Redesigning a minibinder against DinB

The target is the damage-inducible protein DinB from an Acidobacteriota bacterium.

Target sequence: MPLADAIIAELEREGKSTARILERVPREKFAWKPHEKSMSLGQLAWHIANLPSAALRMLRDGRVEVGKARPAANPDETQDLVEVFHRNLETLKSALLETSDAALMERFSFTRDGEPLTSFPKLGMLRTVLLNHSYHHRGQLTVYLRLLDIPVPAMYGRSADESAFDR

Starting binder sequence: MKKRKKISDEEFLELAEMFDRVVSQQNALLEMFEDNEDLLDDNEEEFPEFSESANAFFEKFMEFWDGDLSDDELEELLRFFGLR

Predicted complex (target, then binder):
């Protein structure tokens, strides 16, 4: 079985949960921050939505310069957040369908002034920078929603808000 | 005679420990990805460590993945390392 198929299956399963929480993000609150040193709600939500696009570029390029790696996190109010996420996810899945195990084991590097700081398999980049990173930020987003008194969806179990809505 | 497992419990534990090192060291990568250039010097020694840990883990993982695994071993490997 191709390794890419396992990654695609994880992206499909987890992407449903990510889309559900992104649907809860109110556009009128994009500028709100829990702290002056934190990302705003809009920055965090758009960062999550653009992670698959950043991962695709890194998969194709095999390298990225530090300082240019960050996905676009500035809200683009000309586009729908959830539609952008789905589009980015489908584009990444399509590329993975054509990606062999050997290609996933090719090296990926973060660079500084063109010099590699790291050298490890692209499969490792997908596990850390895309998958684990998405889950970390998705967890942060649930706290943002709670602080704003926005109902938090059930992710891996019931939430307090879904019990309140079941009545 | 029952088919022997290709991956012993001890080998799975070793692979799990290698994976734990990769995950515990990923913060330096995530800081670079988040464009925190001021932290690059603070994490400079962690970059070679992450590369070493990741290469070791994925090379060992691929030895098992390319091996003649039973369906149960394949599912266990995928589930344990978050690929399913």

Every structure and every effect on binding described here comes from computation, not from experiment.

Problem: Could threonine in place of Asp35, with methionine in place of Glu59, give the starting binder a tighter predicted hold on the target?

Solution: No, a looser hold is predicted. The binder's loop residue Asp35 rests against the target's Gly67, which threonine only grazes. Glu59, in the second helix, forms a salt bridge with the target's Arg107, whereas uncharged methionine merely brushes the target's Met105. Either loss could matter. The starting design remains the incumbent.

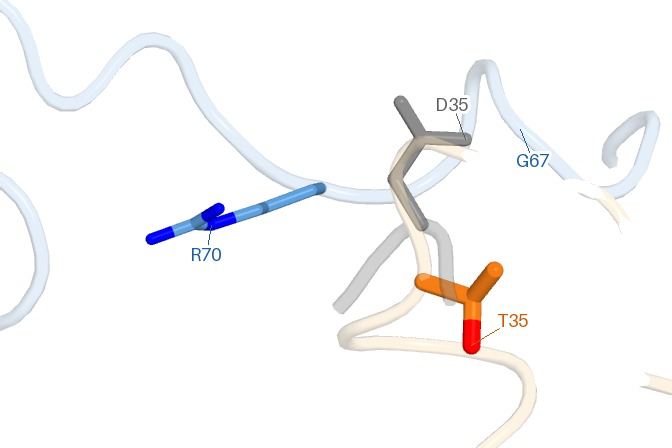
Threonine in place of Asp35 near the target's Gly67 and Arg70, with the old side chain gray, the new one orange and target residues blue. Only one of the repeated predictions is pictured each time, with dashes for its possible hydrogen bonds; the text counts only contacts that most of the models share.

Problem: Is the candidate with leucine in place of Phe47 a predicted gain, loss or neutral change for binding?

Solution: Neutral. Leucine keeps this second-helix position against the target's Leu117 and also reaches Thr118, although the binder's Glu59 loses its salt bridge. A smaller hydrophobic side chain seems adequate here. The incumbent stays.

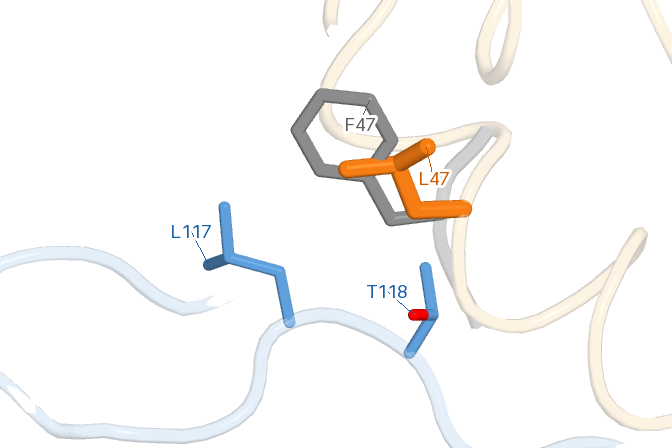
Leucine in place of Phe47, beside the target's Leu117 and Thr118.

Problem: Is the candidate with tyrosine in place of Trp65 predicted to bind less well than the incumbent?

Solution: Yes, weaker binding is predicted. Tryptophan, late in the second helix, lies against the target's Met1 and Leu3 and hydrogen-bonds to Asp101. Tyrosine keeps Leu3 but trades the other contacts for a hydrogen bond to the Met1 backbone. The larger ring probably covers this hydrophobic patch better, and tryptophan is kept.

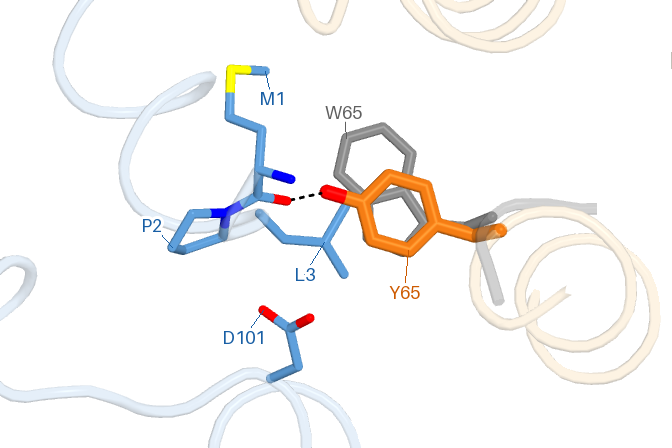
Tyrosine in place of Trp65, with the target's Met1, Pro2, Leu3 and Asp101.

Problem: By your best estimate, does phenylalanine in place of Leu30, with tyrosine in place of Phe58, strengthen, weaken or preserve predicted binding?

Solution: Strengthens, by this estimate. In the first helix, Leu30 touches the target's Val129 and His133, while phenylalanine meets Asn132 and His133, a flat ring plausibly suiting the histidine. Tyr58 keeps its predecessor's contacts with the target's Met105, Pro121, Leu123 and Gly124. The binder's Gln26 and Phe33 gain packing, though Phe33 and Trp65 lose hydrogen bonds. Neither substitution can be credited alone, and both are carried into the new incumbent.

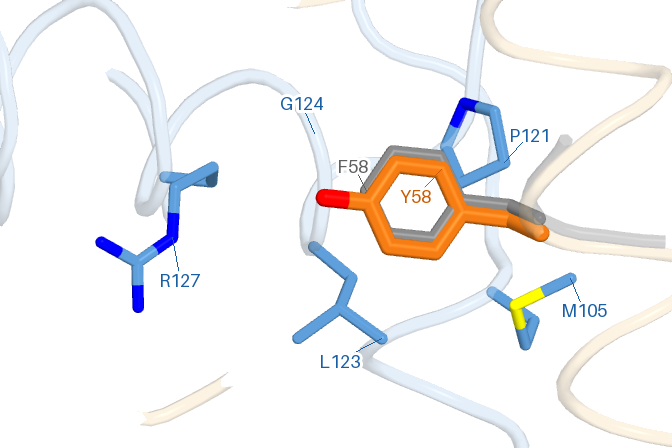
Tyrosine in place of Phe58, among the target's Met105, Pro121, Leu123, Gly124 and Arg127.

Problem: Could threonine in place of Gln26 tighten the binder's modelled hold?

Solution: No, the modelled hold is far looser. From the first helix, glutamine lies along the target's Thr128 and Asn132 and hydrogen-bonds to the latter. With threonine the binder adopts a different pose, in which this residue meets the target's Phe110 instead. Glutamine's reach and amide group may help fix the binder's orientation. The incumbent stands.

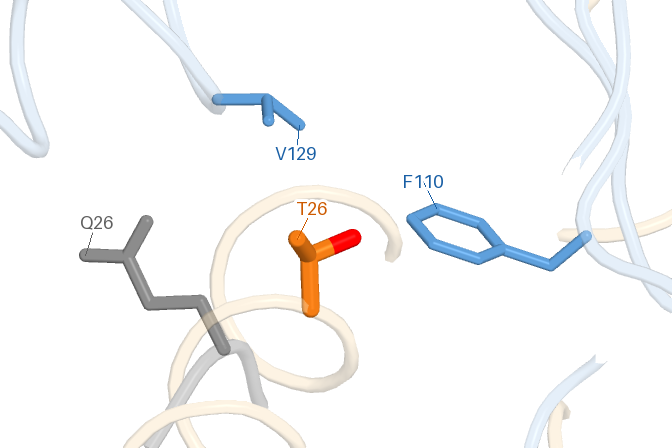
Threonine in place of Gln26 near the target's Phe110 and Val129, with the old binder laid onto the new pose.

Problem: How would you label glutamate in place of both Ser51 and Leu78: predicted gain, loss or neutral?

Solution: A large predicted loss, with no reliable placement of the binder. In the incumbent, Ser51 of the second helix hydrogen-bonds to the backbone of the target's Ser119, and Leu78 of the third touches the target's Met1. A longer, charged side chain could disturb either site, but their shares cannot be separated. Both substitutions are dropped.

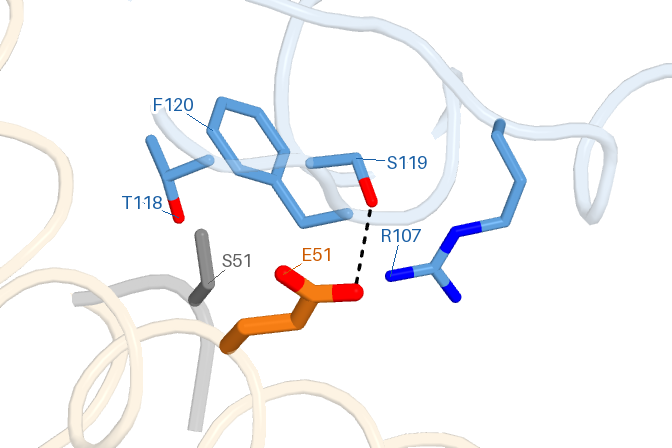
Glutamate in place of Ser51, with the target's Arg107, Thr118, Ser119 and Phe120.

Problem: Would the candidate with arginine in place of Phe81 and tyrosine in place of Leu83 be expected to bind less well than the incumbent?

Solution: Yes, much weaker binding is expected, and the model cannot settle on a pose. Near the binder's C-terminus, Phe81 covers the target's Leu3, Ala6 and Ile7, and Leu83 meets Ala6 and Ala9. This hydrophobic helix face probably suits a charge poorly, and tyrosine's bulk may also contribute. Neither is kept.

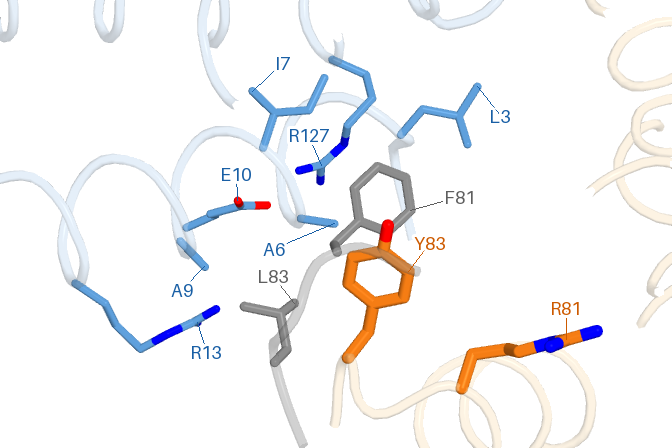
Arginine in place of Phe81 and tyrosine in place of Leu83, near the target's Leu3, Ala6, Ile7 and Ala9.

Problem: What is your estimate for tyrosine in place of both Met32 and Phe47: is modelled binding strengthened, weakened or preserved?

Solution: Greatly weakened, by this estimate, and the binder's position becomes uncertain. Flexible Met32, in the first helix, fits among the target's Val66, Phe110, Leu117 and Thr118, while Phe47 also leans on Leu117. Rigid rings with polar tips might crowd this shared patch, though either alone could be responsible. The incumbent is unchanged.

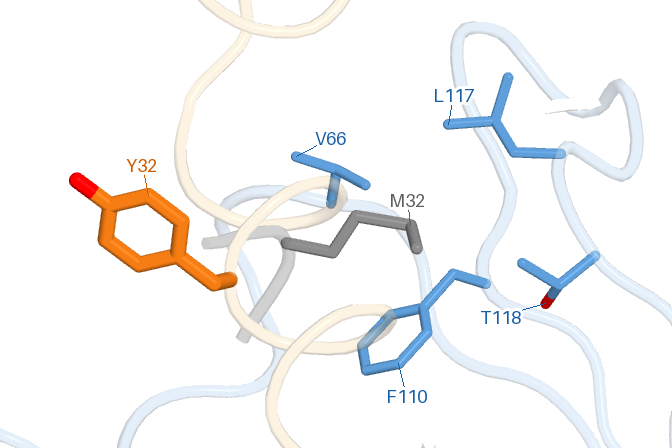
Tyrosine in place of Met32 near the target's Val66, Phe110, Leu117 and Thr118, with the candidate laid onto the earlier pose.

Problem: Could lysine in place of Glu34, with leucine in place of Glu76, give a tighter predicted hold?

Solution: No, a much looser one is predicted, without a dependable pose. Glu34, at the end of the first helix, hydrogen-bonds to the target's His47, His133 and His137, while Glu76, in the third, has no lasting target contact. Suspicion therefore falls on lysine, which reverses the charge and cannot accept hydrogen bonds, although it is not tested alone. Both glutamates stay.

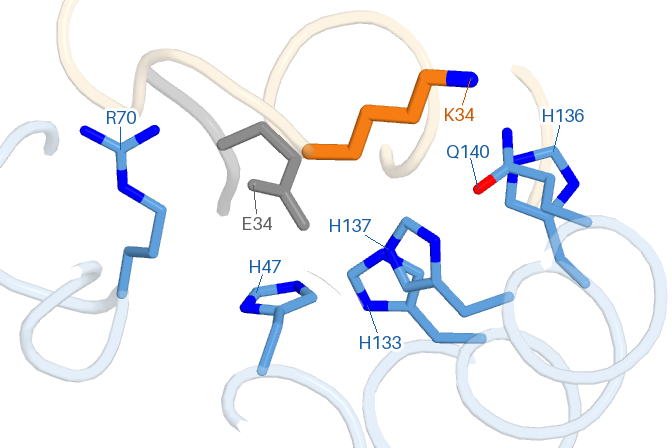
Lysine in place of Glu34 near the target's His47, His133 and His137, with the candidate laid onto the earlier pose.

Problem: Does threonine in place of Leu29 count as a gain, a loss or neutral for computed binding?

Solution: A large computed loss. Leucine extends from the first helix to the target's Phe110, Phe120, Thr128 and Val129; threonine only skims Phe110. The binder's Met32 and Phe33 also lose some packing. A short, polar side chain apparently underfills this largely hydrophobic pocket, so leucine is retained.

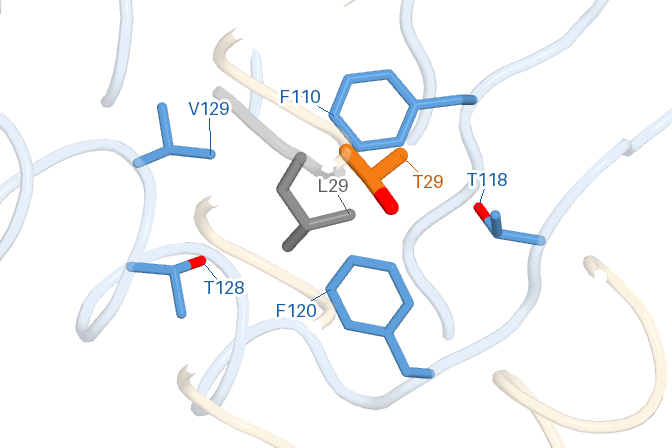
Threonine in place of Leu29, with the target's Phe110, Thr118, Phe120, Thr128 and Val129.

Problem: Would one anticipate poorer predicted binding than the incumbent's from proline in place of Asp20, with tyrosine in place of Glu34?

Solution: Yes, far poorer binding is predicted, and no trustworthy pose emerges. Asp20 only grazes the target's Phe165, but proline could distort the binder's first helix. Tyrosine replaces the carboxylate facing the target's histidines with a bulky, neutral ring. Either could explain the result, and the incumbent stays.

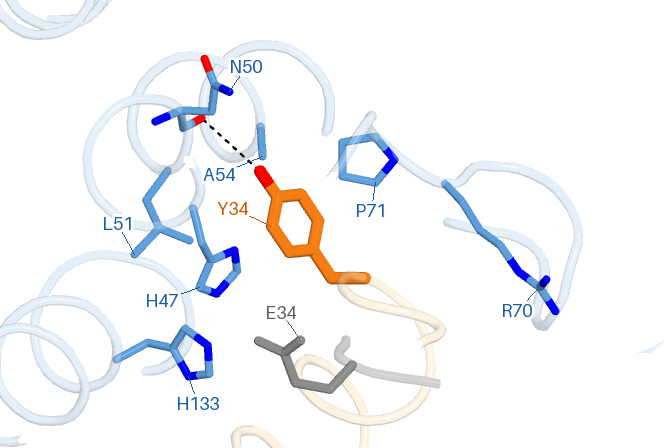
Tyrosine in place of Glu34, near the target's His47, Leu51, Arg70 and His133.

Problem: Could you estimate whether proline in place of Ser51 strengthens, weakens or preserves computed binding?

Solution: Weakens it greatly, by this estimate, leaving the docking unresolved. Proline lacks the hydroxyl that can bond to the target's Ser119 backbone and may kink the binder's second helix. Taken with the glutamate candidate, this suggests a need for a small hydrogen-bonding residue. Serine stays.

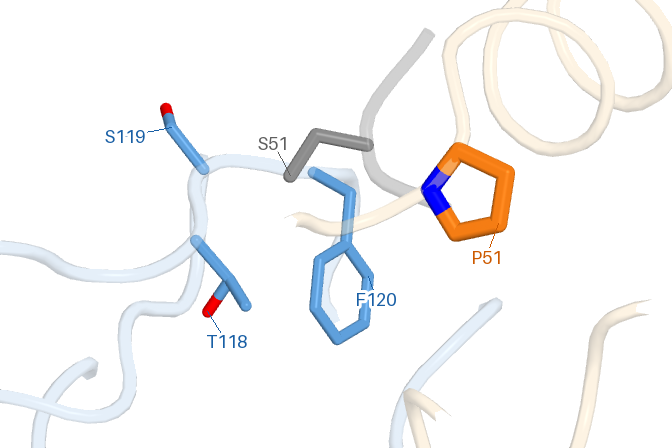
Proline in place of Ser51 near the target's Thr118, Ser119 and Phe120, with the candidate laid onto the earlier pose.

Problem: Could tryptophan in place of Phe30 tighten the predicted hold?

Solution: No, the predicted hold stays similar. Tryptophan keeps the target's Asn132 and His133, adds His136 and hydrogen-bonds to the Thr128 backbone. Meanwhile the binder's Leu29 and Met32 lose some packing, perhaps offsetting those additions. The site seems to accept either ring, and the incumbent keeps phenylalanine.

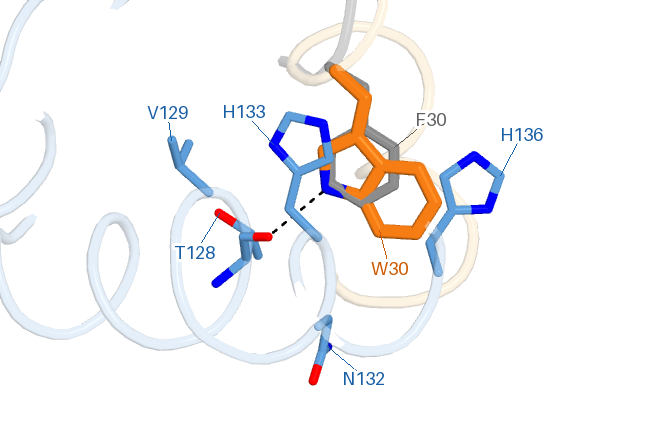
Tryptophan in place of Phe30, with the target's Thr128, Val129, Asn132, His133 and His136.

Problem: Which predicted label fits tryptophan in place of Phe50: gain, loss or neutral?

Solution: A predicted loss. Phenylalanine, in the second helix, touches the target's Phe120 and Thr128, but tryptophan keeps only Phe120. The binder's Ala54 and Asn55 also lose contact with Phe120, and Leu29 with the target's Val129. Despite some new contacts elsewhere, the larger ring seems to displace its neighbours. It is not adopted.

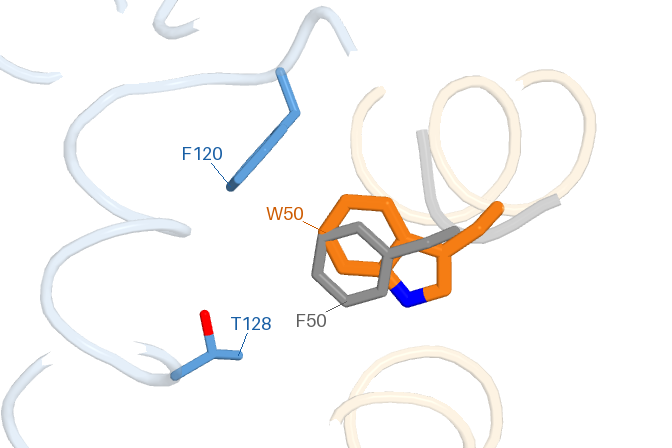
Tryptophan in place of Phe50, beside the target's Phe120 and Thr128.

Problem: Would the candidate with leucine in place of Phe47 and tyrosine in place of Phe80 be expected to bind less well than the incumbent?

Solution: Yes, weaker binding is expected. Leu47 again touches the target's Leu117 and Thr118. In the third helix, the Phe80 backbone hydrogen-bonds to the target's Arg127, whereas Tyr80 makes no lasting contact. Leucine's neutral result in the starting design points toward tyrosine, though the contacts do not explain why an added hydroxyl would cost a backbone bond. Neither is kept.

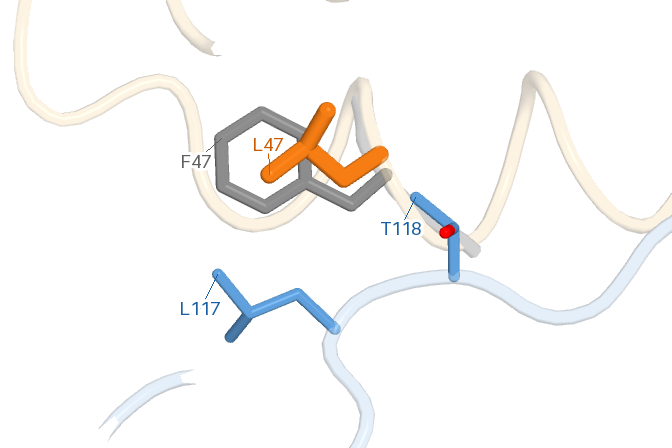
Leucine in place of Phe47, next to the target's Leu117 and Thr118.

Problem: By your estimate, does arginine in place of Tyr58 strengthen, weaken or preserve predicted binding?

Solution: Weakens it sharply, by this estimate, with no convincing bound arrangement. Both tyrosine and phenylalanine nestle against the target's Met105, Pro121, Leu123 and Gly124. These nonpolar surroundings probably favor a ring and offer little to a positive charge. The incumbent stands.

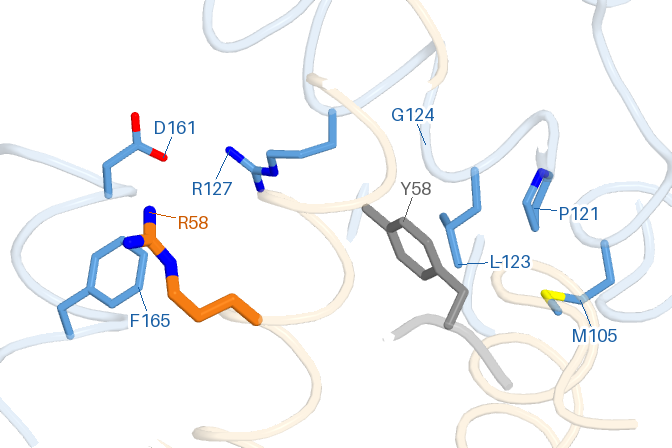
Arginine in place of Tyr58 near the target's Met105, Pro121, Leu123 and Gly124, with the candidate laid onto the earlier pose.

Problem: Could aspartate in place of Glu34 give the binder a tighter predicted hold?

Solution: Yes, a tighter hold is predicted. Aspartate keeps the hydrogen bonds to the target's His47, His133 and His137, and its backbone gains one to the target's Arg70. The binder's Leu29 and Met32 shed some packing, while Phe47 gains the target's Thr118. The shorter side chain may draw the backbone closer while preserving the carboxylate that the lysine and tyrosine candidates lack. This candidate becomes the incumbent.

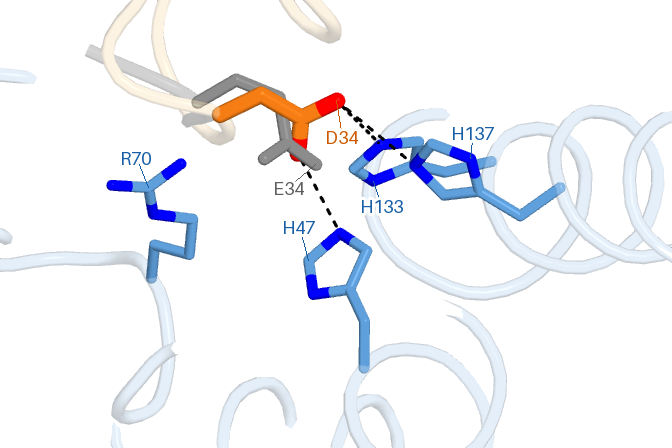
Aspartate in place of Glu34, with the target's His47, Arg70, His133 and His137.

The best design overall carries phenylalanine in place of Leu30, aspartate in place of Glu34 and tyrosine in place of Phe58. It has a confidently modelled interface and is predicted to bind far better than the starting design.

Final binder sequence: MKKRKKISDEEFLELAEMFDRVVSQQNALFEMFDDNEDLLDDNEEEFPEFSESANAFYEKFMEFWDGDLSDDELEELLRFFGLR

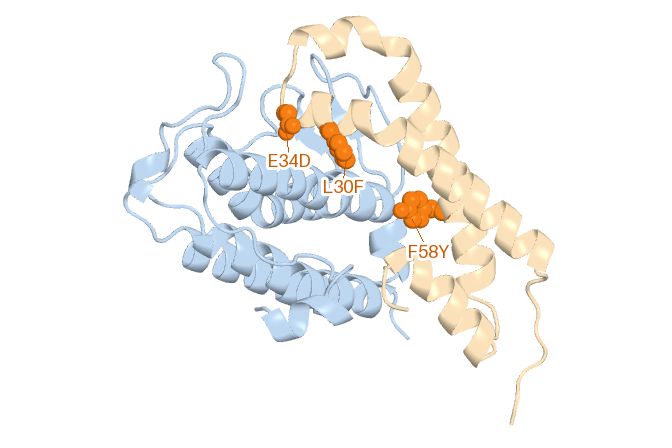
The whole final complex, with the target pale blue, the binder pale orange and the side chains that differ from the start as orange spheres.

On the binder's first helix, the predictions favor a carboxylate at position 34, preferably aspartate, facing the target's histidine cluster, and an aromatic ring at 30 against His133. Gln26 supplies a long polar link to the target's Asn132, while Leu29, Met32 and Phe33 provide hydrophobic packing around its Phe110. Phe33 touches the target extensively but is never varied.

On the second helix, they favor phenylalanine or leucine at 47, phenylalanine at 50, serine at 51, an aromatic ring at 58 and tryptophan at 65. With less certainty, because the evidence comes from paired substitutions, they favor keeping Glu59 opposite the target's Arg107, Phe80 near its Arg127, and hydrophobic residues at 78, 81 and 83 against its N-terminal region.

The predictions argue against charges at hydrophobic contacts, proline within the binder's helices, threonine at 26 or 29, a larger ring at 50, and giving up the acidic side chain at 34.